Scientist: We start with an antibody Fv designed against nitrogen regulatory protein P-II.

The target sequence is: MKLVTAVLPPHRVPDVMRALQSFGVRGVTVTEVQGYTPKRVRVEIYRGAEYRVDLSPRLRLDVLTLDFDAADLVRVIRAAGARGTGGGVVWVTPVEEVVRIRTRERGPDAV

The starting design is: VH: EVKLEESGGGLVQPGGSMKLSCAASGFTFSSSPMDWVRQSPEKGLEWVAEIRSKSYKYAIHYAESVKGRFTVSRDDSKSSVYLQMNSLRAEDTGIYYCSGNRFYYWGQGTLVTVSA VL: QVVLTQSPGIMSASPGEKVTITCSASSSVVLLYWFQQKPGTSPKLWIYSVDYLASGVPARFRGSGSGTSYSLTISRMEAEDAATYYCQQKSIYSYTFGGGTKLEIK

Computed backbone of the complex, before any changes:
Amino acid sequence: MKLVTAVLPPHRVPDVMRALQSFGVRGVTVTEVQGYTPKRVRVEIYRGAEYRVDLSPRLRLDVLTLDFDAADLVRVIRAAGARGTGGGVVWVTPVEEVVRIRTRERGPDAV
Amino acid sequence: EVKLEESGGGLVQPGGSMKLSCAASGFTFSSSPMDWVRQSPEKGLEWVAEIRSKSYKYAIHYAESVKGRFTVSRDDSKSSVYLQMNSLRAEDTGIYYCSGNRFYYWGQGTLVTVSA
Amino acid sequence: QVVLTQSPGIMSASPGEKVTITCSASSSVVLLYWFQQKPGTSPKLWIYSVDYLASGVPARFRGSGSGTSYSLTISRMEAEDAATYYCQQKSIYSYTFGGGTKLEIK
Repeated sequence: MKLVTAVLPPHRVPDVMRALQSFGVRGVTVTEVQGYTPKRVRVEIYRGAEYRVDLSPRLRLDVLTLDFDAADLVRVIRAAGARGTGGGVVWVTPVEEVVRIRTRERGPDAV
Repeated sequence: EVKLEESGGGLVQPGGSMKLSCAASGFTFSSSPMDWVRQSPEKGLEWVAEIRSKSYKYAIHYAESVKGRFTVSRDDSKSSVYLQMNSLRAEDTGIYYCSGNRFYYWGQGTLVTVSA
Repeated sequence: QVVLTQSPGIMSASPGEKVTITCSASSSVVLLYWFQQKPGTSPKLWIYSVDYLASGVPARFRGSGSGTSYSLTISRMEAEDAATYYCQQKSIYSYTFGGGTKLEIK
């Protein structure tokens, strides 16, 4: 199995969530995170150095999926997340084992 | 090493019924979506039906052209998928393929001929 | 329903030529697959999710496109590439195939 993870600006998430539902995913885990995106602003503070550090709110979406669906999910997230402004990233992680807590079903049946 | 073998095709009159079977081996059938795809000279390839795995609650979808007439089912204990075809029409004529694992695996096809 | 139109319907290429086969969608699609079929055999998944090569597909094949316009490209035609190629789009409720492009070797 694979874990598909996307980190997105919050305003992109409704579109991505609609796309994931249309794809038929069984579930999505949403985590609130802070993203660091270096920005340079023209500010003279010390010794002529310019910098600004911004932490911005992001949402992390995690989807457990079958191996053969992972590439499709990446493309669906890319297409829905690319509309409008803001960035984002999606990646895929192999998952060694999945177990459903209540039933102890394992692997694909656990989702 | 993967095998999909369709059976049950043949000649049938319009309005008749037929049931196709597909026996699978060499892959984890119970976690695979299974699809029926048909092919004719007039229409080319046409997707017919999909039945998803247990983890997707065996969700079923049909092409609009067969909805209400065809029923797809599966038996994970026998590694088999089935297509019950009712109220058959001449335009249902073609080679019917069983496909698995998101179209990675295909059988050789079984010919269905609907002719008066 | 999305209609996929493939172009050309039939084409020929000499060994070593670059080949491009196109697939146009009647409305925007996200997921597009390609299948190869040789006479007397069943279709084979060739390219999935627009640009991923299926297992065993030679690296000379490439998929590309977005929105309503997609293509399959062979960088250098080989005799074994002679076949009919079908595009397919996936939606939550259905799949739709293009009419096919027959690619012949000169």

How does it sit on the target?

Colleague: Every structure and binding effect discussed here is computed rather than measured. H: and L: mark the antibody's heavy and light chains, target residues have no prefix, and numbering runs sequentially along each chain.

The light chain lies along the target helix carrying Ala71, Asp72 and Arg75. L:Ser49 hydrogen-bonds to Asp72, to the Ala71 backbone and, through its own backbone, to Arg75. L:Tyr33 also bonds to Asp72, L:Asp51 forms a salt bridge with Arg75, and L:Val30 and L:Leu31 cover Arg75 and Val76. In the heavy chain, H:Pro33, H:Asn101 and H:Arg102 gather around Phe68, H:Ser55 and H:Tyr56 meet Arg26, and H:Ser31 rests against Pro108.

Scientist: Call the best design so far the template. What does H:S31W + H:P33L + L:S49D do to it?

Colleague: Predicted affinity falls sharply. The candidate has no reliable bound pose, so its contacts are unknown. Larger side chains may crowd Pro108 and Phe68, and L:Asp49 would put a negative charge beside Asp72, but these effects cannot be separated.

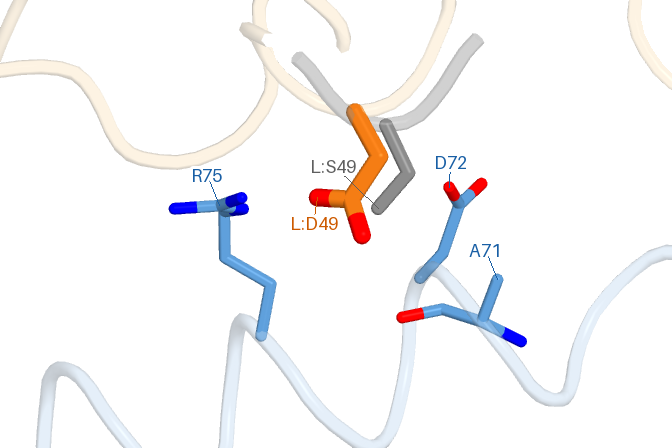
L:S49D beside Ala71, Asp72 and Arg75, with the old side chain gray, the new one orange and target residues blue. Here and below, any dashes link polar atoms that lie close in one sampled model; the text follows the consensus of the predictions, so the two can differ.

Scientist: What about H:Y56P + L:Y33F + L:D51N?

Colleague: It scores far below the template. H:Pro56 hardly reaches Arg26, and L:Phe33 lacks the hydroxyl that bonds to Asp72. L:Asn51 trades the Arg75 salt bridge for a hydrogen bond, while L:Ser49 loses its bond to the Ala71 backbone. A thinner polar network along the helix is a plausible cause, though the proline may contribute.

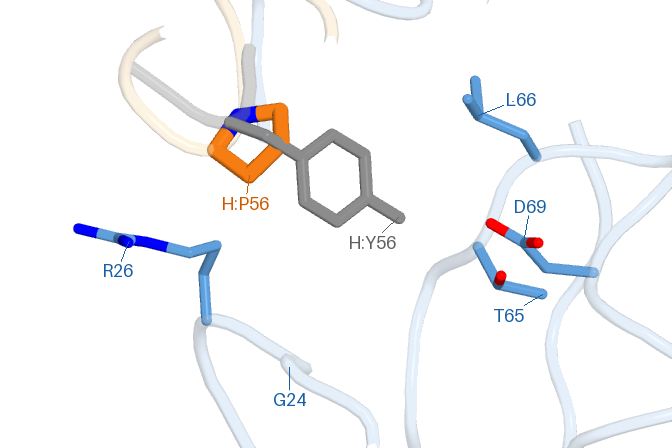
H:Y56P with target Gly24, Arg26, Thr65, Leu66 and Asp69.

Scientist: And H:R52K + H:Y56V + H:R102K?

Colleague: Predicted affinity is about the same, so the template stays. H:Lys52 gives up only a faint contact with Asp69, and H:Val56 still lies against Arg26. H:Lys102 keeps the Phe68 contact and the Asp69 salt bridge, adding another to Asp72. Either positive side chain seems to suit this acidic patch.

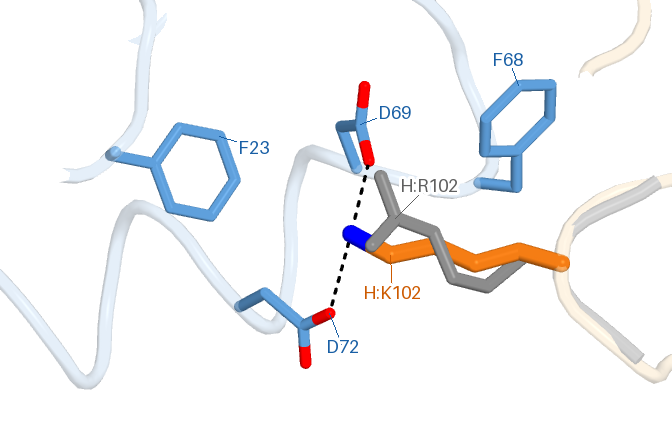
H:R102K with target Phe23, Phe68, Asp69 and Asp72.

Scientist: How does H:Y56E fare alone?

Colleague: It scores level with the template. The tyrosine rests against Arg26, whereas glutamate only grazes it and forms no salt bridge despite the opposite charge. The aromatic ring appears dispensable.

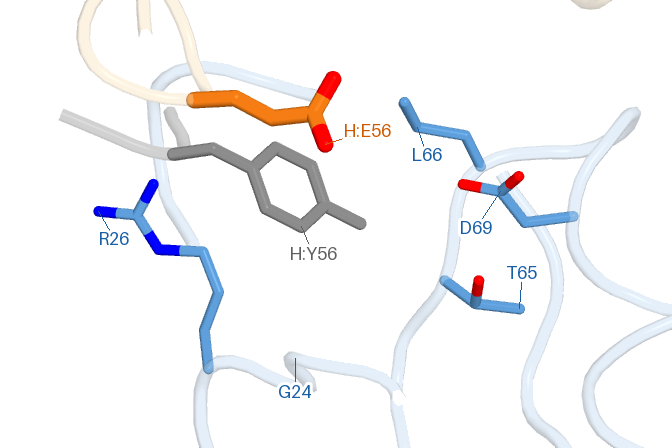
H:Y56E with target Gly24, Arg26, Thr65, Leu66 and Asp69.

Scientist: What happens with H:Y104H, in CDR-H3?

Colleague: Predicted affinity rises, and this candidate becomes the template. The tyrosine has no stable target contact, while the smaller histidine just brushes Phe68. Elsewhere, H:Ser30 gains a hydrogen bond to Asp109. The benefit may therefore be indirect, through a shift in how the heavy-chain loops settle.

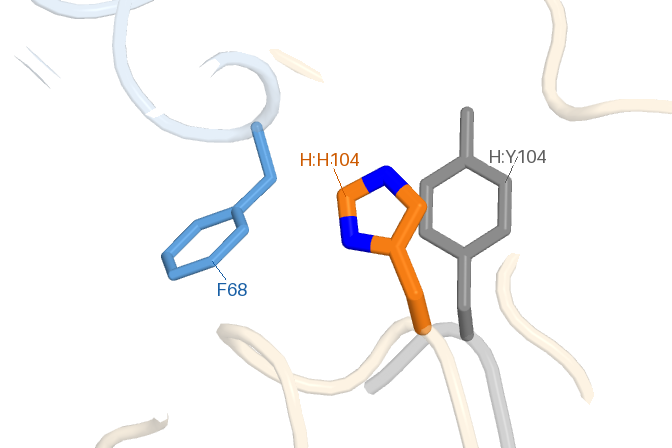
H:Y104H with target Phe68.

Scientist: On that template, what does H:S55K + H:Y56D + H:N101A give?

Colleague: The calculation has no real preference, and the mutations are set aside. In this template H:Ser55 bonds to the Val111 backbone; lysine instead leans on Val111 and bonds to Arg26 through its own backbone. H:Asp56 loses most of the Arg26 contact. H:Ala101 meets Phe68 as asparagine does, suggesting that this contact needs no amide.

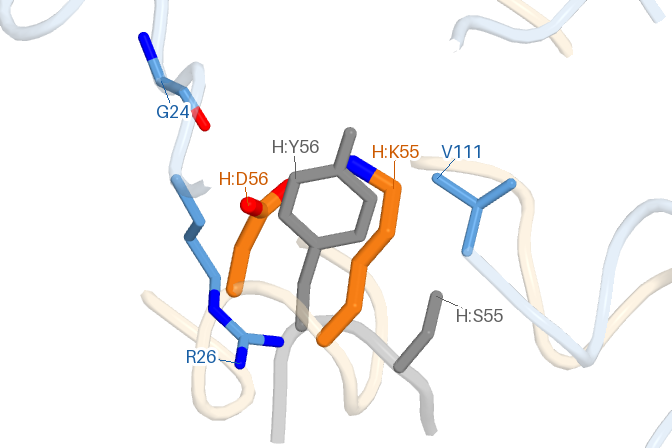
H:S55K + H:Y56D with target Gly24, Arg26 and Val111.

Scientist: And H:S32Y, in CDR-H1?

Colleague: It is predicted to bind more weakly. Neither residue makes a lasting target contact, but the bond between H:Ser30 and Asp109 disappears. The bulky ring may disturb the loop that positions its neighbor.

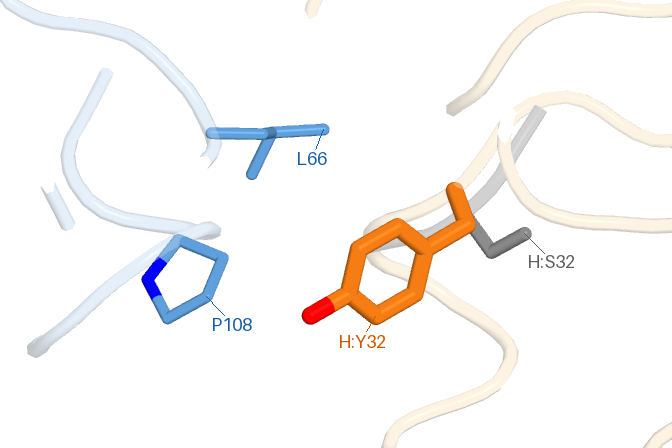
H:S32Y with target Leu66 and Pro108.

Scientist: How about H:S55N + L:L31P + L:K90R?

Colleague: The calculation strongly disfavors it. L:Leu31 touches Phe23, Asp72, Arg75 and Val76, and proline retains only Asp72. H:Asn55 keeps the bond to the Val111 backbone and lies against Arg26 and Val111. L:Arg90 turns a faint Phe23 contact into packing and a bond to its backbone, and H:His104 settles against Phe68. Losing leucine's hydrophobic coverage may outweigh these additions, although no mutation is isolated.

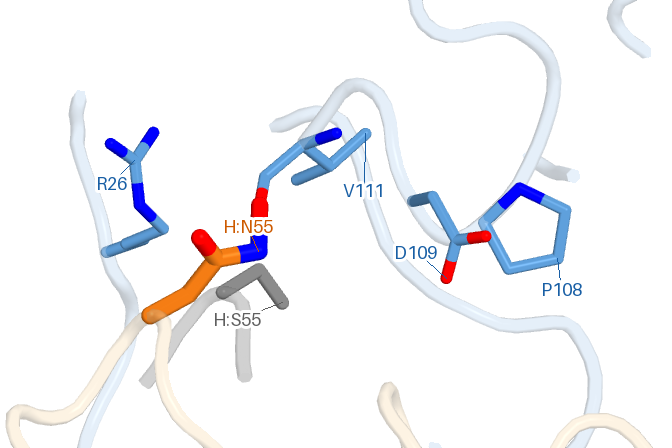
H:S55N with target Arg26, Pro108, Asp109 and Val111.

Scientist: What does L:Y52N do, in CDR-L2?

Colleague: Predicted affinity holds steady, and the template is unchanged. Tyrosine sits against Ala71, which the shorter asparagine scarcely reaches, so that contact seems to contribute little.

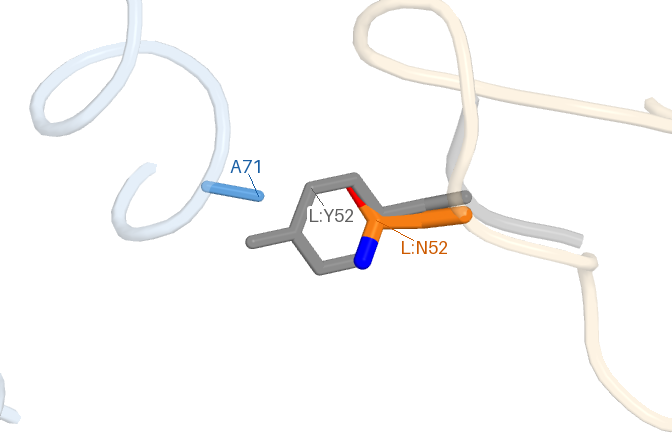
L:Y52N with target Ala71.

Scientist: And the combination H:S31A + H:N101A + L:Y52N?

Colleague: It is predicted to bind more tightly, and all three mutations enter the template. H:Ala31 keeps the Pro108 contact and adds Leu66, while H:Thr28 now also meets Pro108. H:Ala101 stays against Phe68, and L:Asn52 again only skims Ala71. A methyl group plausibly suits the nonpolar Leu66 and Pro108 better than serine's hydroxyl does. Still, H:S31A has not appeared alone, so the credit belongs to the combination.

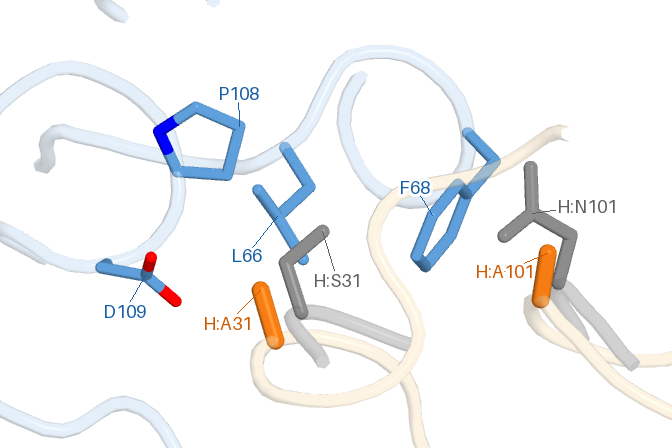
H:S31A + H:N101A with target Leu66, Phe68, Pro108 and Asp109.

Scientist: From there, what about L:V30R + L:Y48L + L:S49R?

Colleague: Predicted affinity is much lower, and no dependable pose emerges. In the template, L:Val30 covers Arg75, Val76 and Ala79, the framework residue L:Tyr48 touches Ala71, and L:Ser49 bonds to Asp72 and Arg75. Two long, positive side chains near Arg75 could cause crowding and repulsion, but that is conjecture.

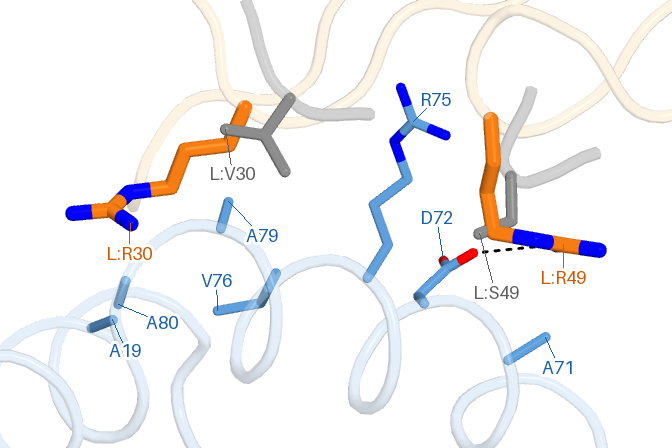
L:S49R + L:V30R with target residues including Ala71, Asp72, Arg75, Val76 and Ala79.

Scientist: How does L:S94P, in CDR-L3, compare?

Colleague: It scores about the same and is not kept. Neither serine nor proline engages the target steadily. Elsewhere, H:Tyr56 gains a bond to the Gly24 backbone and L:Ile92 loses contact with Ser22, changes that may offset each other.

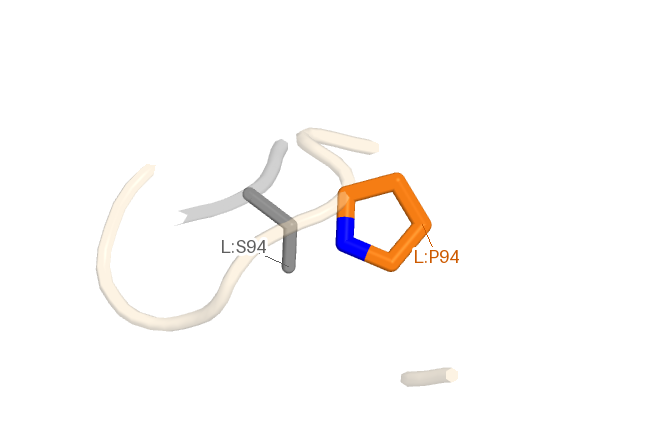
L:S94P, with no target residue close enough to draw.

Scientist: And L:S91D, in the same loop?

Colleague: Predicted affinity is essentially unchanged, so the template stands. The position has no stable target contact before or after, which presumably leaves the new charge with little influence.

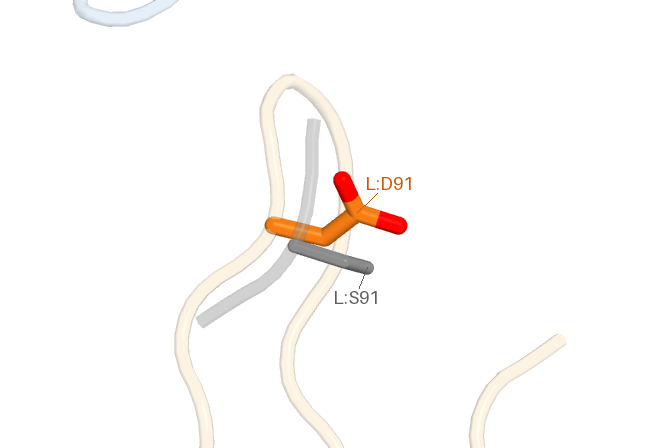
L:S91D, with no target residue near enough to show.

Scientist: What comes of H:R52G + L:V30L + L:L31R?

Colleague: This candidate scores below the template. L:Leu30 preserves valine's contacts, but L:Arg31 keeps only Phe23 and Asp72, losing Arg75 and Val76. H:Gly52 drops faint contacts with Phe23 and Gly24. H:Tyr56 leaves Arg26 and bonds to Asp69, and H:Lys54 gains a salt bridge with Glu105. As with proline at L:31, reduced coverage of the helix is a reasonable suspect, though the other mutations cloud the comparison.

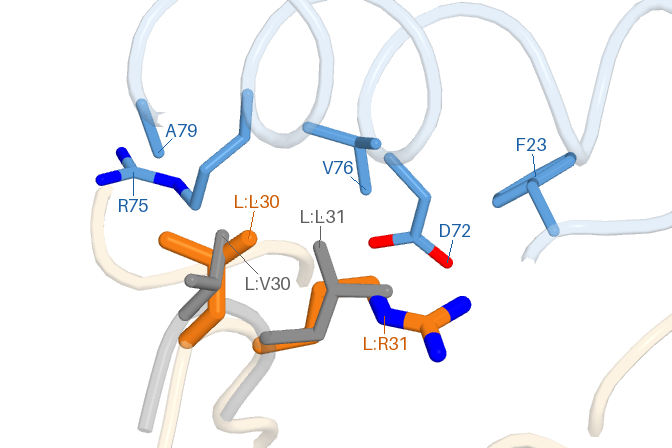
L:L31R + L:V30L with target Phe23, Asp72, Arg75, Val76 and Ala79.

Scientist: What about L:S49I by itself?

Colleague: Predicted affinity falls steeply, and the antibody can no longer be placed with confidence. Serine fits against Ala71 while bonding to Asp72 and, through its backbone, to Arg75. Isoleucine is bulkier and has no hydroxyl, so it probably spoils both the fit and the bonding. Here a single mutation accounts for the loss.

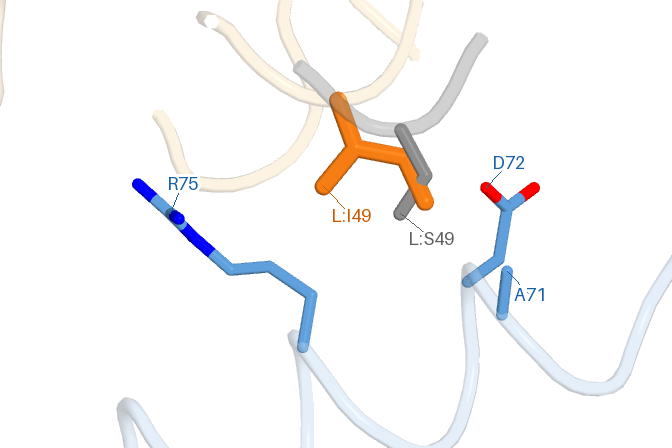
L:S49I with target Ala71, Asp72 and Arg75.

Scientist: And H:S55N + L:Y48D + L:S49G?

Colleague: It is heavily disfavored by the calculation, with no trustworthy pose. The template's H:Ser55 bonds to Arg26 and the Val111 backbone, and L:Tyr48 touches Ala71. Glycine at L:49 cannot crowd the helix, but it too lacks the hydroxyl, which may be what matters. An aspartate at L:48 near this acidic stretch could also hurt.

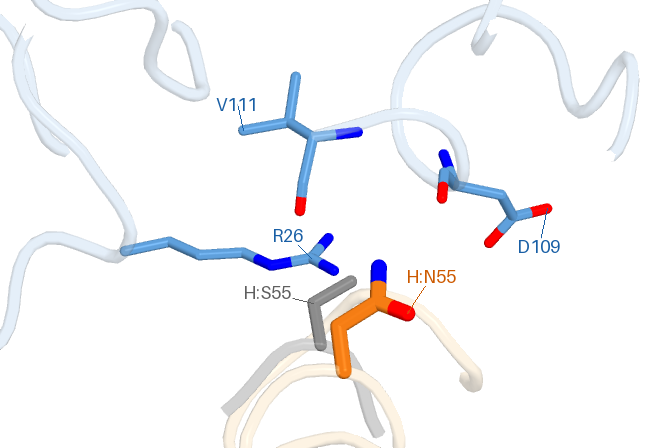
H:S55N, laid onto the template's pose, with target Arg26, Asp109 and Val111.

Scientist: How does H:R52K + H:S55I + L:S49L do?

Colleague: It is predicted to bind far more weakly, and its pose is unresolved. H:Arg52 only grazes Phe23 and Gly24 in the template, but both serines make hydrogen bonds, which nonpolar side chains cannot supply. The result fits a need for serine at L:49 without isolating it.

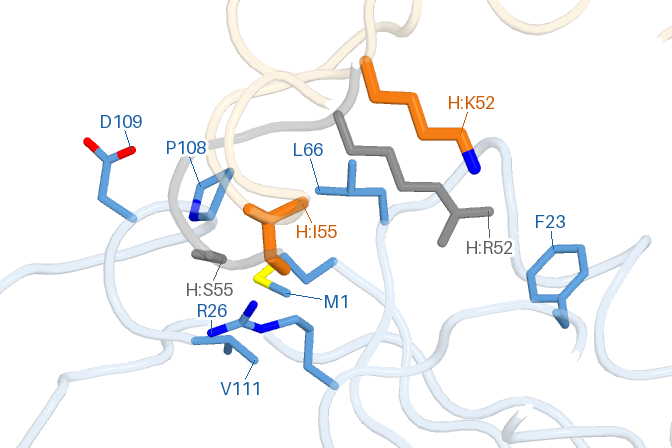
H:S55I + H:R52K with target residues including Phe23, Arg26 and Val111.

Scientist: Which design comes out best overall?

Colleague: The one carrying H:S31A + H:N101A + H:Y104H + L:Y52N. Its predicted affinity is higher than the starting design's, and its interface is modelled with moderate confidence.

Its sequence is: VH: EVKLEESGGGLVQPGGSMKLSCAASGFTFSASPMDWVRQSPEKGLEWVAEIRSKSYKYAIHYAESVKGRFTVSRDDSKSSVYLQMNSLRAEDTGIYYCSGARFHYWGQGTLVTVSA VL: QVVLTQSPGIMSASPGEKVTITCSASSSVVLLYWFQQKPGTSPKLWIYSVDNLASGVPARFRGSGSGTSYSLTISRMEAEDAATYYCQQKSIYSYTFGGGTKLEIK

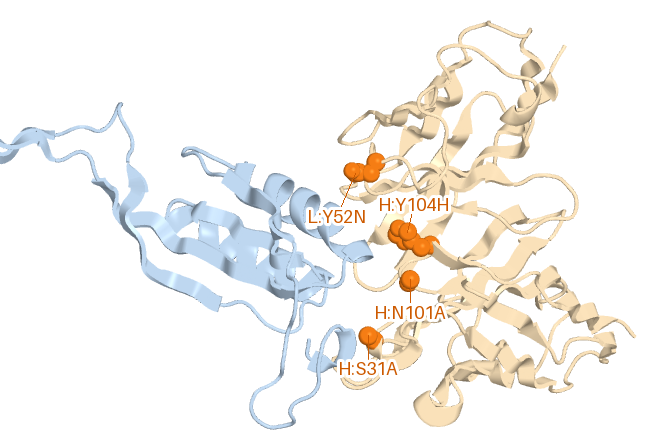
The final complex, with the target pale blue, the binder pale orange and side chains that differ from the start as orange spheres.

Scientist: So what does this target want from a binder?

Colleague: The predictions favor a close, polar fit along the helix bearing Ala71, Asp72 and Arg75. The clearest preference is for serine at L:49, since every candidate replacing it scores far lower, although only isoleucine is tested alone. Evidence from combined mutations also supports keeping the L:Tyr33 hydroxyl for Asp72, the L:Asp51 charge for Arg75, and hydrophobic L:Leu31 over Phe23 and Val76, beside L:Val30.

On the heavy chain, the favored design surrounds Phe68 with H:Pro33, H:Ala101, H:His104 and a positive residue at H:102 that pairs with Asp69. It places a small nonpolar side chain at H:31 against Leu66 and Pro108, with H:Ser30 bonding to Asp109 and H:Ser55 to Arg26 and Val111. Positions H:56, L:52, L:91 and L:94 tolerate the single mutations tried there.

The calculation argues against adding bulk at H:32, putting proline or arginine at L:31, and stripping polar partners from the helix. New contacts elsewhere do not rescue the candidates that give up leucine's packing on that helix.